Researcher: A methionine on a helix, flanked by isoleucines and polar residues, marks this site on the target, a DUF7688 domain-containing protein from Bacteroidales.

The target sequence is: MKTEIRQNGKVILSSTDDISIPMIFKNLCGKNFSGDEYRNYLRTVCRDIGVTTGAIEYYAYNVLIEKATIPEF

The binder is a nanobody, numbered sequentially along its chain, and it starts as: EVQLVESGGGLVQPGGSLTLSCAASGFTFRIIIMAWYRQAPGKKRELVAGVLGASLTEYMDSVKGRFTISRDNAKNSVYLQMNSLRAEDTAVYYCAASTKNYNGPLERYWGQGTLVTVSS

Folding the sequences together gives this model.
């Protein structure tokens, strides 16, 4: 199984399992923007993964599953 | 070397509680996700709960309100507090950690598993 996060037409992160990428994707697009701890965590994760603010895409089997936006932090 | 060492499994009666622990060592890159999975006989391994970073948690629906995952970054450990246990929670529970080496794919590492049996 191949899942990916893409940004600006590039594959940024990939995995062979069906859990890791969806979980990362869901949390990068943040349900809670009010917490300083969340914003600091988001900075760290985006740096480690190699994504920036703006649009990101979740693909499975080379099929676009979902789009979202990483908020400014 | 990379290791995930689990503990806390055992036999418990329905309605009881257990705490699972997992200590990670030997990782050179930041662990992005720590999680608990479980596998019952004849079933596929399924995500139970995960934590992204320090505090962003996700749970499978059947355990919400009963299970709590937490992570201690200072000890590089993850815990699963399991309350109100049911027979359907019987499974081998696996600790997992996901990390990224440079430009490589996300790599996931597994513990050995710890058996939880919920039975009268």
């Amino acid at each position: 199984m191949k899942t990916e996060i893409r940004q600006n037409g590039k594959v940024i992160l990939s995995s062979t399992d069906d859990i890791s990428i969806p979980m990362i994707f869901k949390n990068l697009c943040g349900k809670n923007f009010s917490g300083d701890e969340y914003r600091n965590y988001l900075r760290t994760v985006c740096r480690d993964i190699g994504v920036t603010t703006g649009a990101i895409e979740y693909y499975a089997y080379n099929v676009l599953i979902e789009k979202a936006t990483i908020p400014e932090f | 070397e990379v290791q995930l060492v689990e503990s806390g499994g055992g036999l418990v009666q329905p309605g009881g509680s257990l705490t699972l622990s997992c200590a990670a060592s030997g990782f050179t890159f930041r662990i992005i996700i720590m999680a608990w999975y479980r596998q019952a006989p004849g079933k596929k391994r399924e995500l139970v709960a995960g934590v992204l970073g320090a505090s962003l948690t996700e749970y499978m629906d059947s355990v919400k309100g009963r299970f709590t995952i937490s992570r201690d970054n200072a000890k590089n450990s993850v815990y699963l507090q399991m309350n109100s246990l049911r027979a359907e929670d019987t499974a081998v529970y696996y600790c997992a950690a996901s990390t990224k080496n440079y430009n490589g794919p996300l790599e996931r590492y597994w513990g050995q598993g710890t058996l939880v049996t919920v039975s009268s």

Modeller: Everything said here about binding comes from computed structures and outcomes, with nothing measured. Each trial mutates the best nanobody so far, called the reference, and is compared with it.

Researcher: What does isoleucine 33 to tryptophan do in CDR1?

Modeller: It is predicted to be harmful. The binder's Ile33 rests against the target's Ser20, Met23 and Ile24, whereas the mutant has no reliable docked position. The indole ring is probably too bulky to sit against that helix, and Ile33 stays.

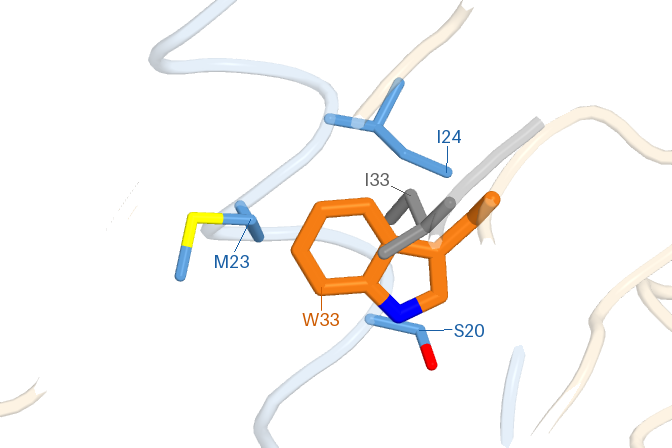
Isoleucine 33 to tryptophan, with the old side chain gray, the new one orange, and target Ser20, Met23 and Ile24 blue. Each close-up shows one of several predicted models, with close polar atoms joined by dashes; the text counts only contacts that most of the models share.

Researcher: And lysine 100 to phenylalanine, in CDR3?

Modeller: Computed binding is about the same. Either side chain lies against target Leu13. Elsewhere, binder Tyr37 trades target Ile19 for a hydrogen bond to Asp18, while binder Leu52 and Arg108 reach target Met23 and Ser20, respectively. With no net gain, the reference keeps Lys100.

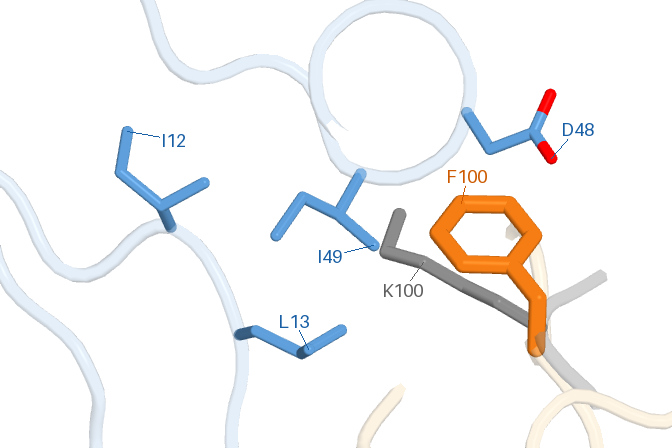
Lysine 100 to phenylalanine, beside target Ile12, Leu13, Asp48 and Ile49.

Researcher: What about serine 55 to threonine with glutamate 58 to serine, both in CDR2?

Modeller: The pair is predicted to diminish binding and is dropped. Binder Ser55 only grazes target Glu37, but binder Glu58 touches target Met23 and forms a salt bridge with Lys26. The mutant cannot be placed with confidence. Losing the glutamate's reach and charge may matter, though the trial does not separate the mutations.

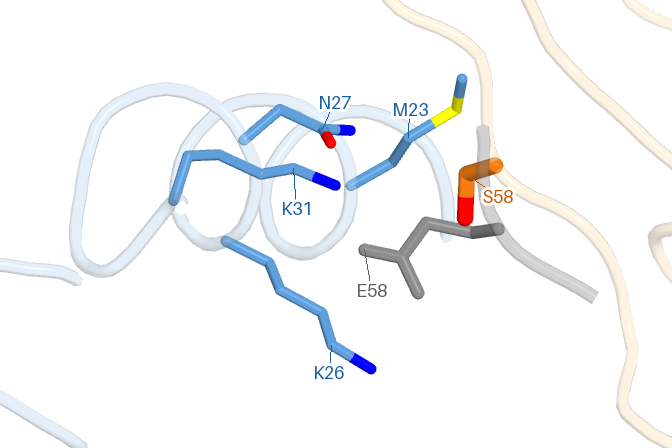
Glutamate 58 to serine, near target Met23, Lys26 and Asn27.

Researcher: How does leucine 56 to glutamine fare in that loop?

Modeller: It is predicted to be harmless, without benefit. Leucine contacts the target's Asn27, Tyr38 and Tyr41, and glutamine exchanges Tyr38 for Phe33. This aromatic patch seems to accept a polar neighbor too. The reference is unchanged.

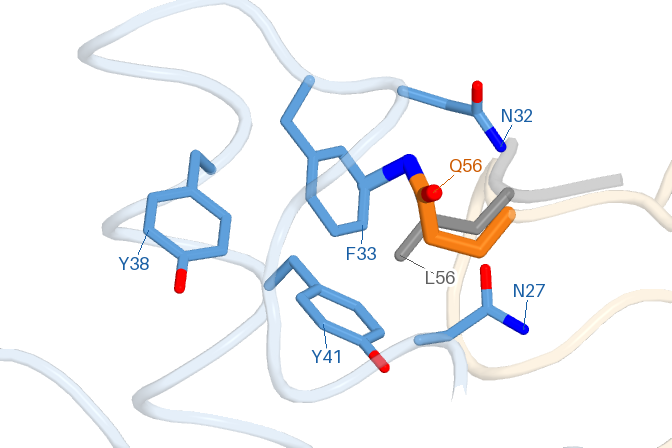
Leucine 56 to glutamine, among target Asn27, Phe33, Tyr38 and Tyr41.

Researcher: What comes of proline 105 to glutamate, in CDR3?

Modeller: Computed binding goes up, and this becomes the reference. Both residues merely brush target Ser14, but their neighbors change. Binder Gly104 gains a backbone-to-backbone hydrogen bond with that serine, and binder Lys100 now bonds to the backbone of target Ile12 and Ile49. Meanwhile binder Tyr37 leaves target Ile19, and binder Ser98 loses its bond to target Ser20. Removing proline's constraining ring may let the loop settle along the target's strand.

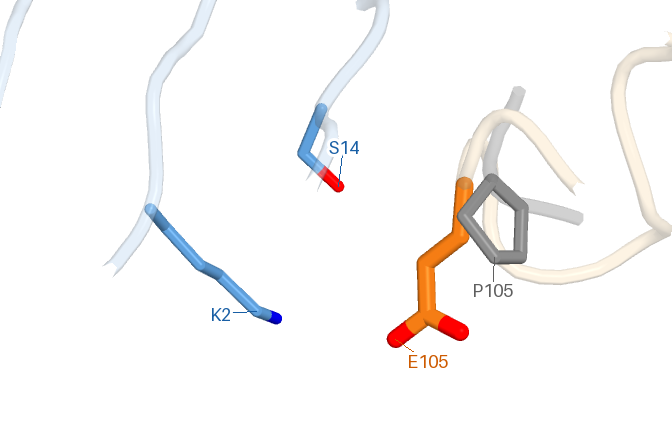
Proline 105 to glutamate, with target Lys2 and Ser14.

Researcher: Take phenylalanine 29 to arginine together with arginine 30 to proline, in CDR1.

Modeller: Together they are predicted to be helpful, and both are carried forward. Position 29 makes no lasting target contact in either form. Binder Arg30 has a salt bridge with target Asp48 but also lies near the like charge of target Arg47. Pro30 still touches Asp48, with neither charge interaction. Less repulsion or a stiffer loop could explain the gain, but neither mutation can be credited alone.

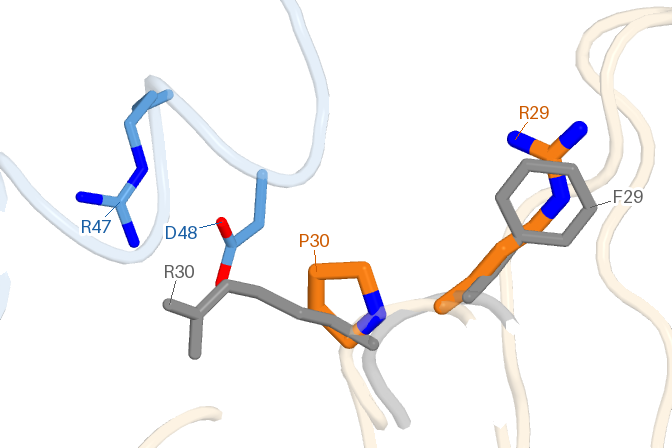
Arginine 30 to proline and phenylalanine 29 to arginine, with target Arg47 and Asp48.

Researcher: What happens with leucine 56 to phenylalanine?

Modeller: Predicted binding holds level, so Leu56 remains. In this reference the leucine touches only target Asn27, while the ring also reaches Phe33, Tyr38 and Tyr41. Aromatic rings often pack well together, and the contacts do not explain why nothing is gained.

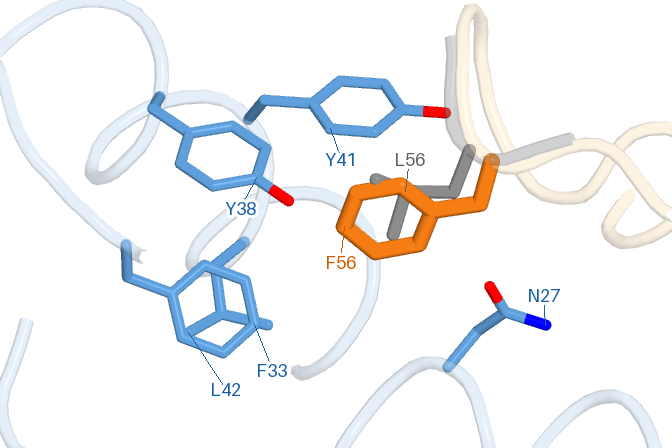
Leucine 56 to phenylalanine, among target Asn27, Phe33, Tyr38 and Tyr41.

Researcher: And alanine 54 to isoleucine, nearby in CDR2?

Modeller: It is computed to be neutral and is not kept. Both side chains lean on target Tyr41, so the added hydrophobic bulk finds no new partner.

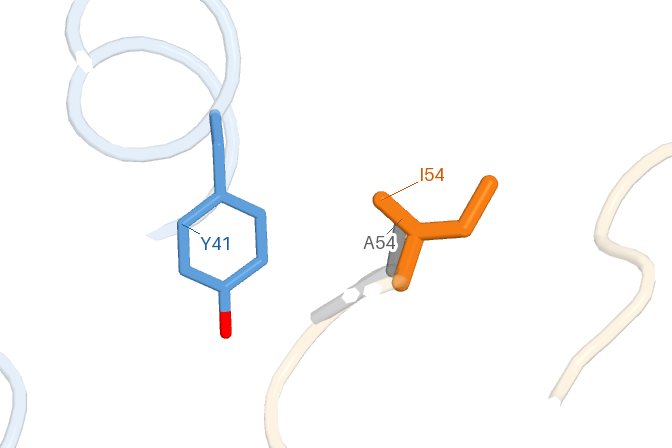
Alanine 54 to isoleucine, beside target Tyr41.

Researcher: What does glutamate 58 to aspartate do?

Modeller: Computed binding hardly moves, and Glu58 stays. The shorter acid keeps the contact with target Met23 and the salt bridge to Lys26, but gives up close packing against that lysine and a hydrogen bond to target Asn27. Those extras appear dispensable.

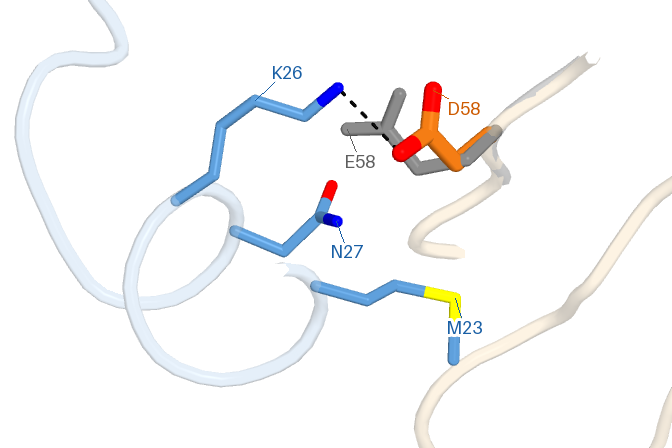
Glutamate 58 to aspartate, with target Met23, Lys26 and Asn27.

Researcher: How about isoleucine 33 to tyrosine?

Modeller: That design is predicted to bind far worse and is discarded. Of the target's Ser20, Met23 and Ile24, tyrosine retains only Met23. Binder Leu47 also leaves target Ile19, and binder Glu58 stops packing against target Lys26, although binder Leu56 gains target Phe33. As with tryptophan, a large ring probably disturbs the fit along the helix.

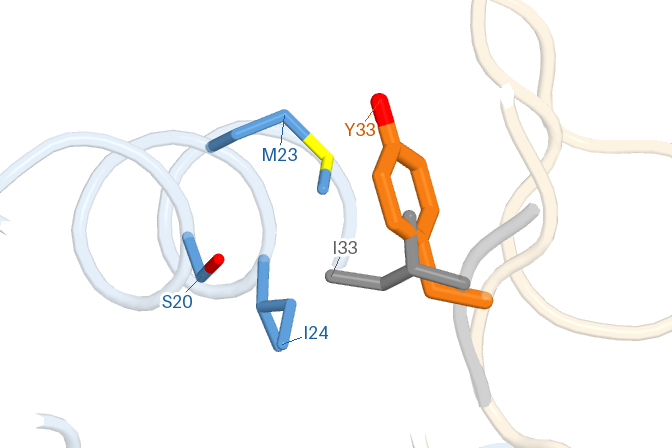
Isoleucine 33 to tyrosine, facing target Ser20, Met23 and Ile24.

Researcher: What does lysine 100 to phenylalanine do on the present reference?

Modeller: Computed binding goes down sharply, so Lys100 is retained. Besides touching target Leu13, the lysine now hydrogen bonds to the backbone of Ile12 and Ile49. Phenylalanine's side chain cannot do that, and no dependable complex emerges. The same mutation is neutral in the starting design, which lacks those bonds, suggesting that they are what makes the lysine valuable.

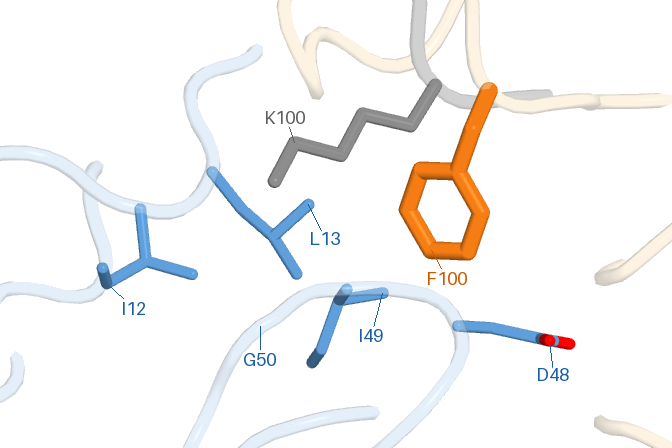
Lysine 100 to phenylalanine, near target Ile12, Leu13, Ile49 and Gly50.

Researcher: Consider glutamate 58 to asparagine with arginine 108 to lysine, the latter in CDR3.

Modeller: The combination is predicted to be harmless, but no improvement, and the reference stands. Binder Asn58 keeps target Met23 while losing Lys26 and Asn27. Binder Lys108 preserves the salt bridge to target Asp17 with less packing, and binder Leu56 picks up target Phe33. A negative charge at position 58 therefore seems optional, at least in this pairing.

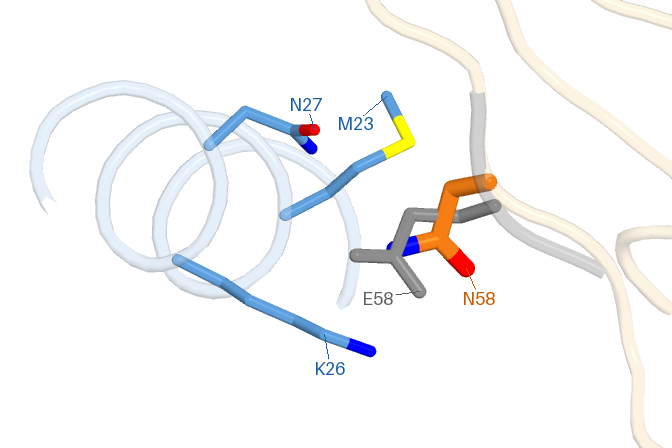
Glutamate 58 to asparagine, with target Met23, Lys26 and Asn27.

Researcher: And lysine 100 to tryptophan?

Modeller: It is computed to be strongly unfavorable and is set aside. The mutant has no trustworthy binding geometry. Presumably a rigid indole cannot copy the way lysine's slender chain passes target Leu13 and presents its amine to the backbone of Ile12 and Ile49.

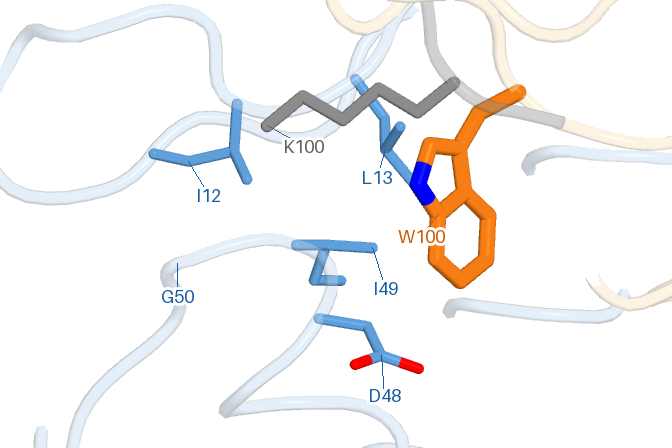
Lysine 100 to tryptophan, near target Ile12, Leu13 and Ile49.

Researcher: What follows from isoleucine 33 to leucine?

Modeller: Predicted binding is essentially unchanged, and Ile33 stays. Leucine holds target Ser20 and Met23 but loses Ile24, while binder Leu47 gains target Met23. Set beside the aromatic mutations, this suggests that the position needs a moderate size more than an exact shape.

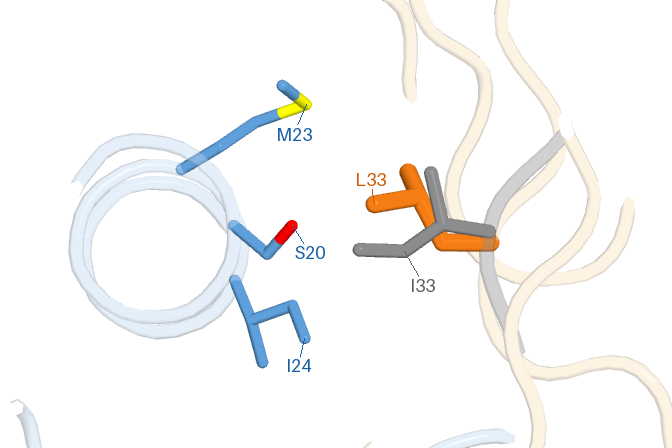
Isoleucine 33 to leucine, facing target Ser20, Met23 and Ile24.

Researcher: How does serine 98 to glutamate fare, in CDR3?

Modeller: It is predicted to boost binding and joins the reference. The serine has no stable target contact at this stage, whereas glutamate accepts a hydrogen bond from target Ser20, plausibly because it reaches farther. Binder Tyr37 regains target Ile19, and binder Leu47 and Leu52 meet target Met23. In exchange, binder Ile33, Leu52 and Glu58 lose packing against target Met23, Val45 and Lys26, respectively, so the new bond may not be the whole explanation.

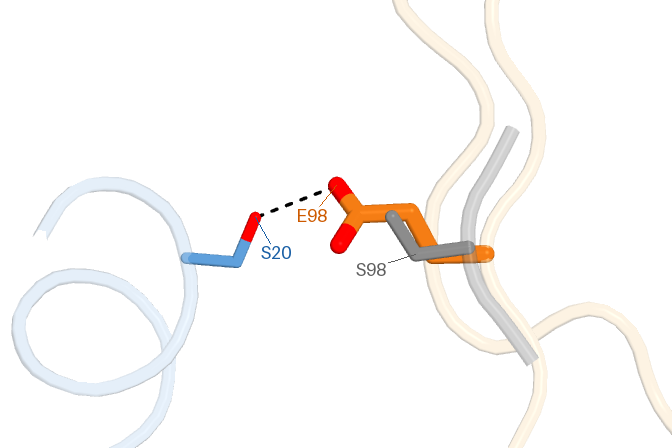
Serine 98 to glutamate, beside target Ser20.

Researcher: What about leucine 52 to tryptophan, in CDR2, with arginine 108 to lysine?

Modeller: They are predicted to be very harmful, and neither is kept. Binder Leu52 nestles among target Met23, Ile24, Asn27 and Tyr41. Tryptophan keeps only Asn27 of these and shifts toward Leu28 and Val45. Binder Lys108 holds the salt bridge to target Asp17 but lacks arginine's bond to Ser20. Binder Glu98 now sits near the like charge of Asp17, binder Leu47 leaves target Met23, and binder Glu58 loses its bond to target Asn27. Since Lys108 is tolerated in the earlier pair, tryptophan's bulk is the likelier cause, but that pair lacks Glu98, so the blame is uncertain.

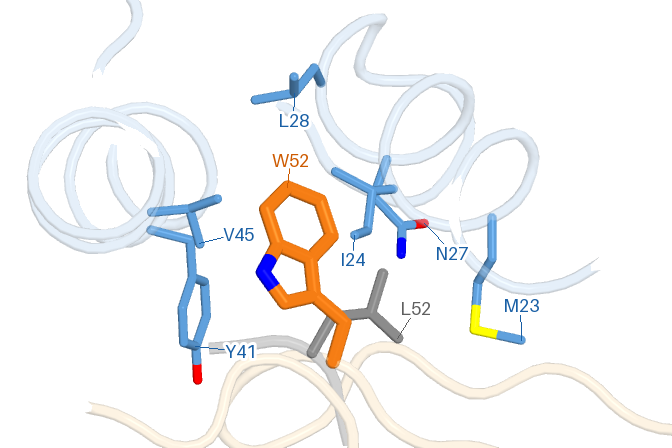
Leucine 52 to tryptophan, among target Met23, Ile24, Asn27, Leu28, Tyr41 and Val45.

Researcher: Take isoleucine 32 to leucine, in CDR1, along with glutamate 58 to aspartate.

Modeller: Computed binding stays about level, leaving the reference as it is. Binder Leu32 keeps target Ile49 and adds Asp48. Binder Asp58 again holds target Met23 and Lys26 without bonding to Asn27. Nearby packing reshuffles, with binder Leu52 trading target Met23 and Asn27 for Val45, and the gains and losses seem to cancel.

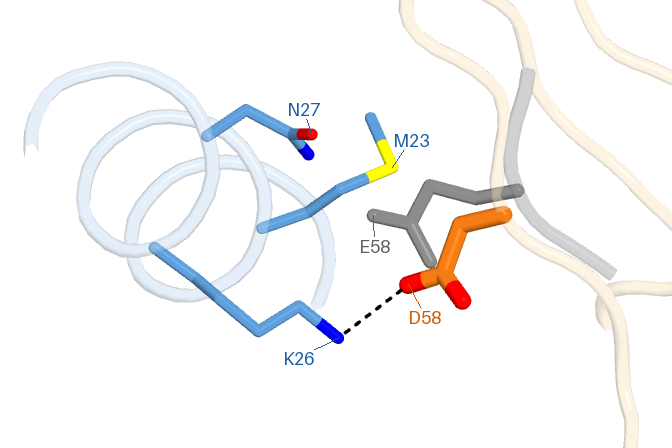
Glutamate 58 to aspartate, beside target Met23, Lys26 and Asn27.

Researcher: What does leucine 56 to phenylalanine do on this reference?

Modeller: It is again predicted to be neutral and is not adopted. The ring keeps target Asn27 and Tyr41, leaves Phe33, and adds Tyr38, Leu42 and Val45. Binder Ala54 and Ser55 meet target Tyr41, but binder Leu52 loses it, and binder Leu47 and Leu52 both leave target Met23. Packing appears to be redistributed more than improved.

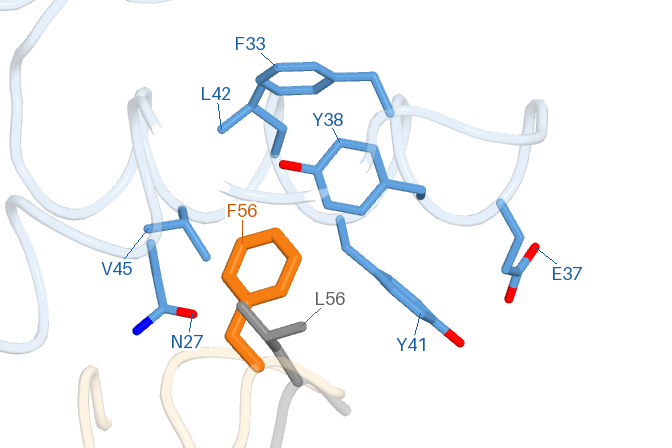
Leucine 56 to phenylalanine, with target Asn27, Phe33, Tyr38, Tyr41, Leu42 and Val45.

Researcher: And glutamate 98 to leucine?

Modeller: It is predicted to diminish binding greatly, so Glu98 remains. Leucine cannot form the side-chain hydrogen bond and only skims target Ser20. Binder Ile33 shifts from that serine toward target Met23, which binder Leu47 and Leu52 lose, and new packing elsewhere does not compensate. This spot seems to want a polar group long enough to reach the hydroxyl.

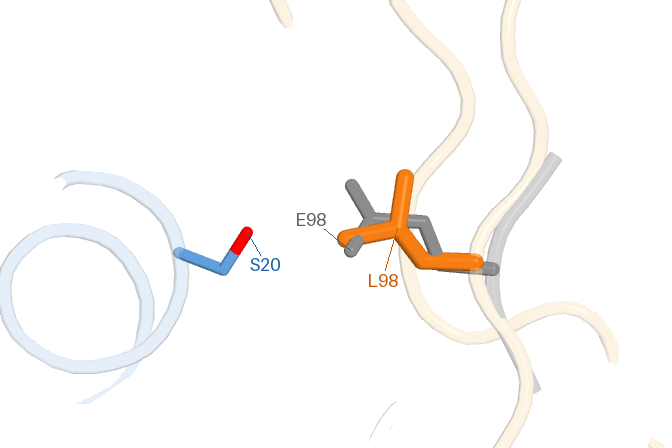
Glutamate 98 to leucine, beside target Ser20.

Researcher: Which design is best overall?

Modeller: The one combining phenylalanine 29 to arginine, arginine 30 to proline, serine 98 to glutamate and proline 105 to glutamate. It is predicted to bind far better than the start, with a confidently modelled interface.

Its sequence is: EVQLVESGGGLVQPGGSLTLSCAASGFTRPIIIMAWYRQAPGKKRELVAGVLGASLTEYMDSVKGRFTISRDNAKNSVYLQMNSLRAEDTAVYYCAAETKNYNGELERYWGQGTLVTVSS

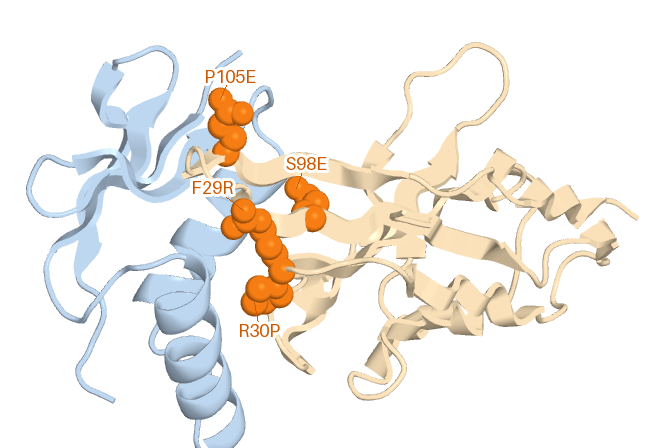
The whole final complex, with the target pale blue, the binder pale orange, and side chains that differ from the start as orange spheres.

Researcher: So what does this target want from a binder?

Modeller: The predictions favor medium-sized aliphatic side chains against the target helix carrying Ile19, Met23 and Ile24. The binder supplies Ile33, Leu47 and Leu52, assisted by framework Tyr37, and leucine also serves at position 33.

In CDR3 they favor well-placed polar groups. Binder Glu98 bonds to target Ser20, binder Arg108 engages target Asp17 and Ser20, and binder Lys100 reaches the backbone of target Ile12 and Ile49. Binder Gly104 and Leu106 pair their backbones with target Ser14, with glutamate preferred to proline between them. In CDR1, binder Pro30, introduced together with Arg29, rests on target Asp48, and binder Ile32 on target Ile49.

Binder positions 54 and 56 accept the changes tried without rewarding extra bulk. Position 58 tolerates glutamate, aspartate or, in the pairing tried, asparagine, all of which touch target Met23.

The predictions argue against aromatic rings at binder position 33, or at 100 once the lysine bonds to the target's backbone, and against leucine at 98. They also disfavor binder Trp52 with Lys108, and Thr55 with Ser58, though those warnings apply to the pairs.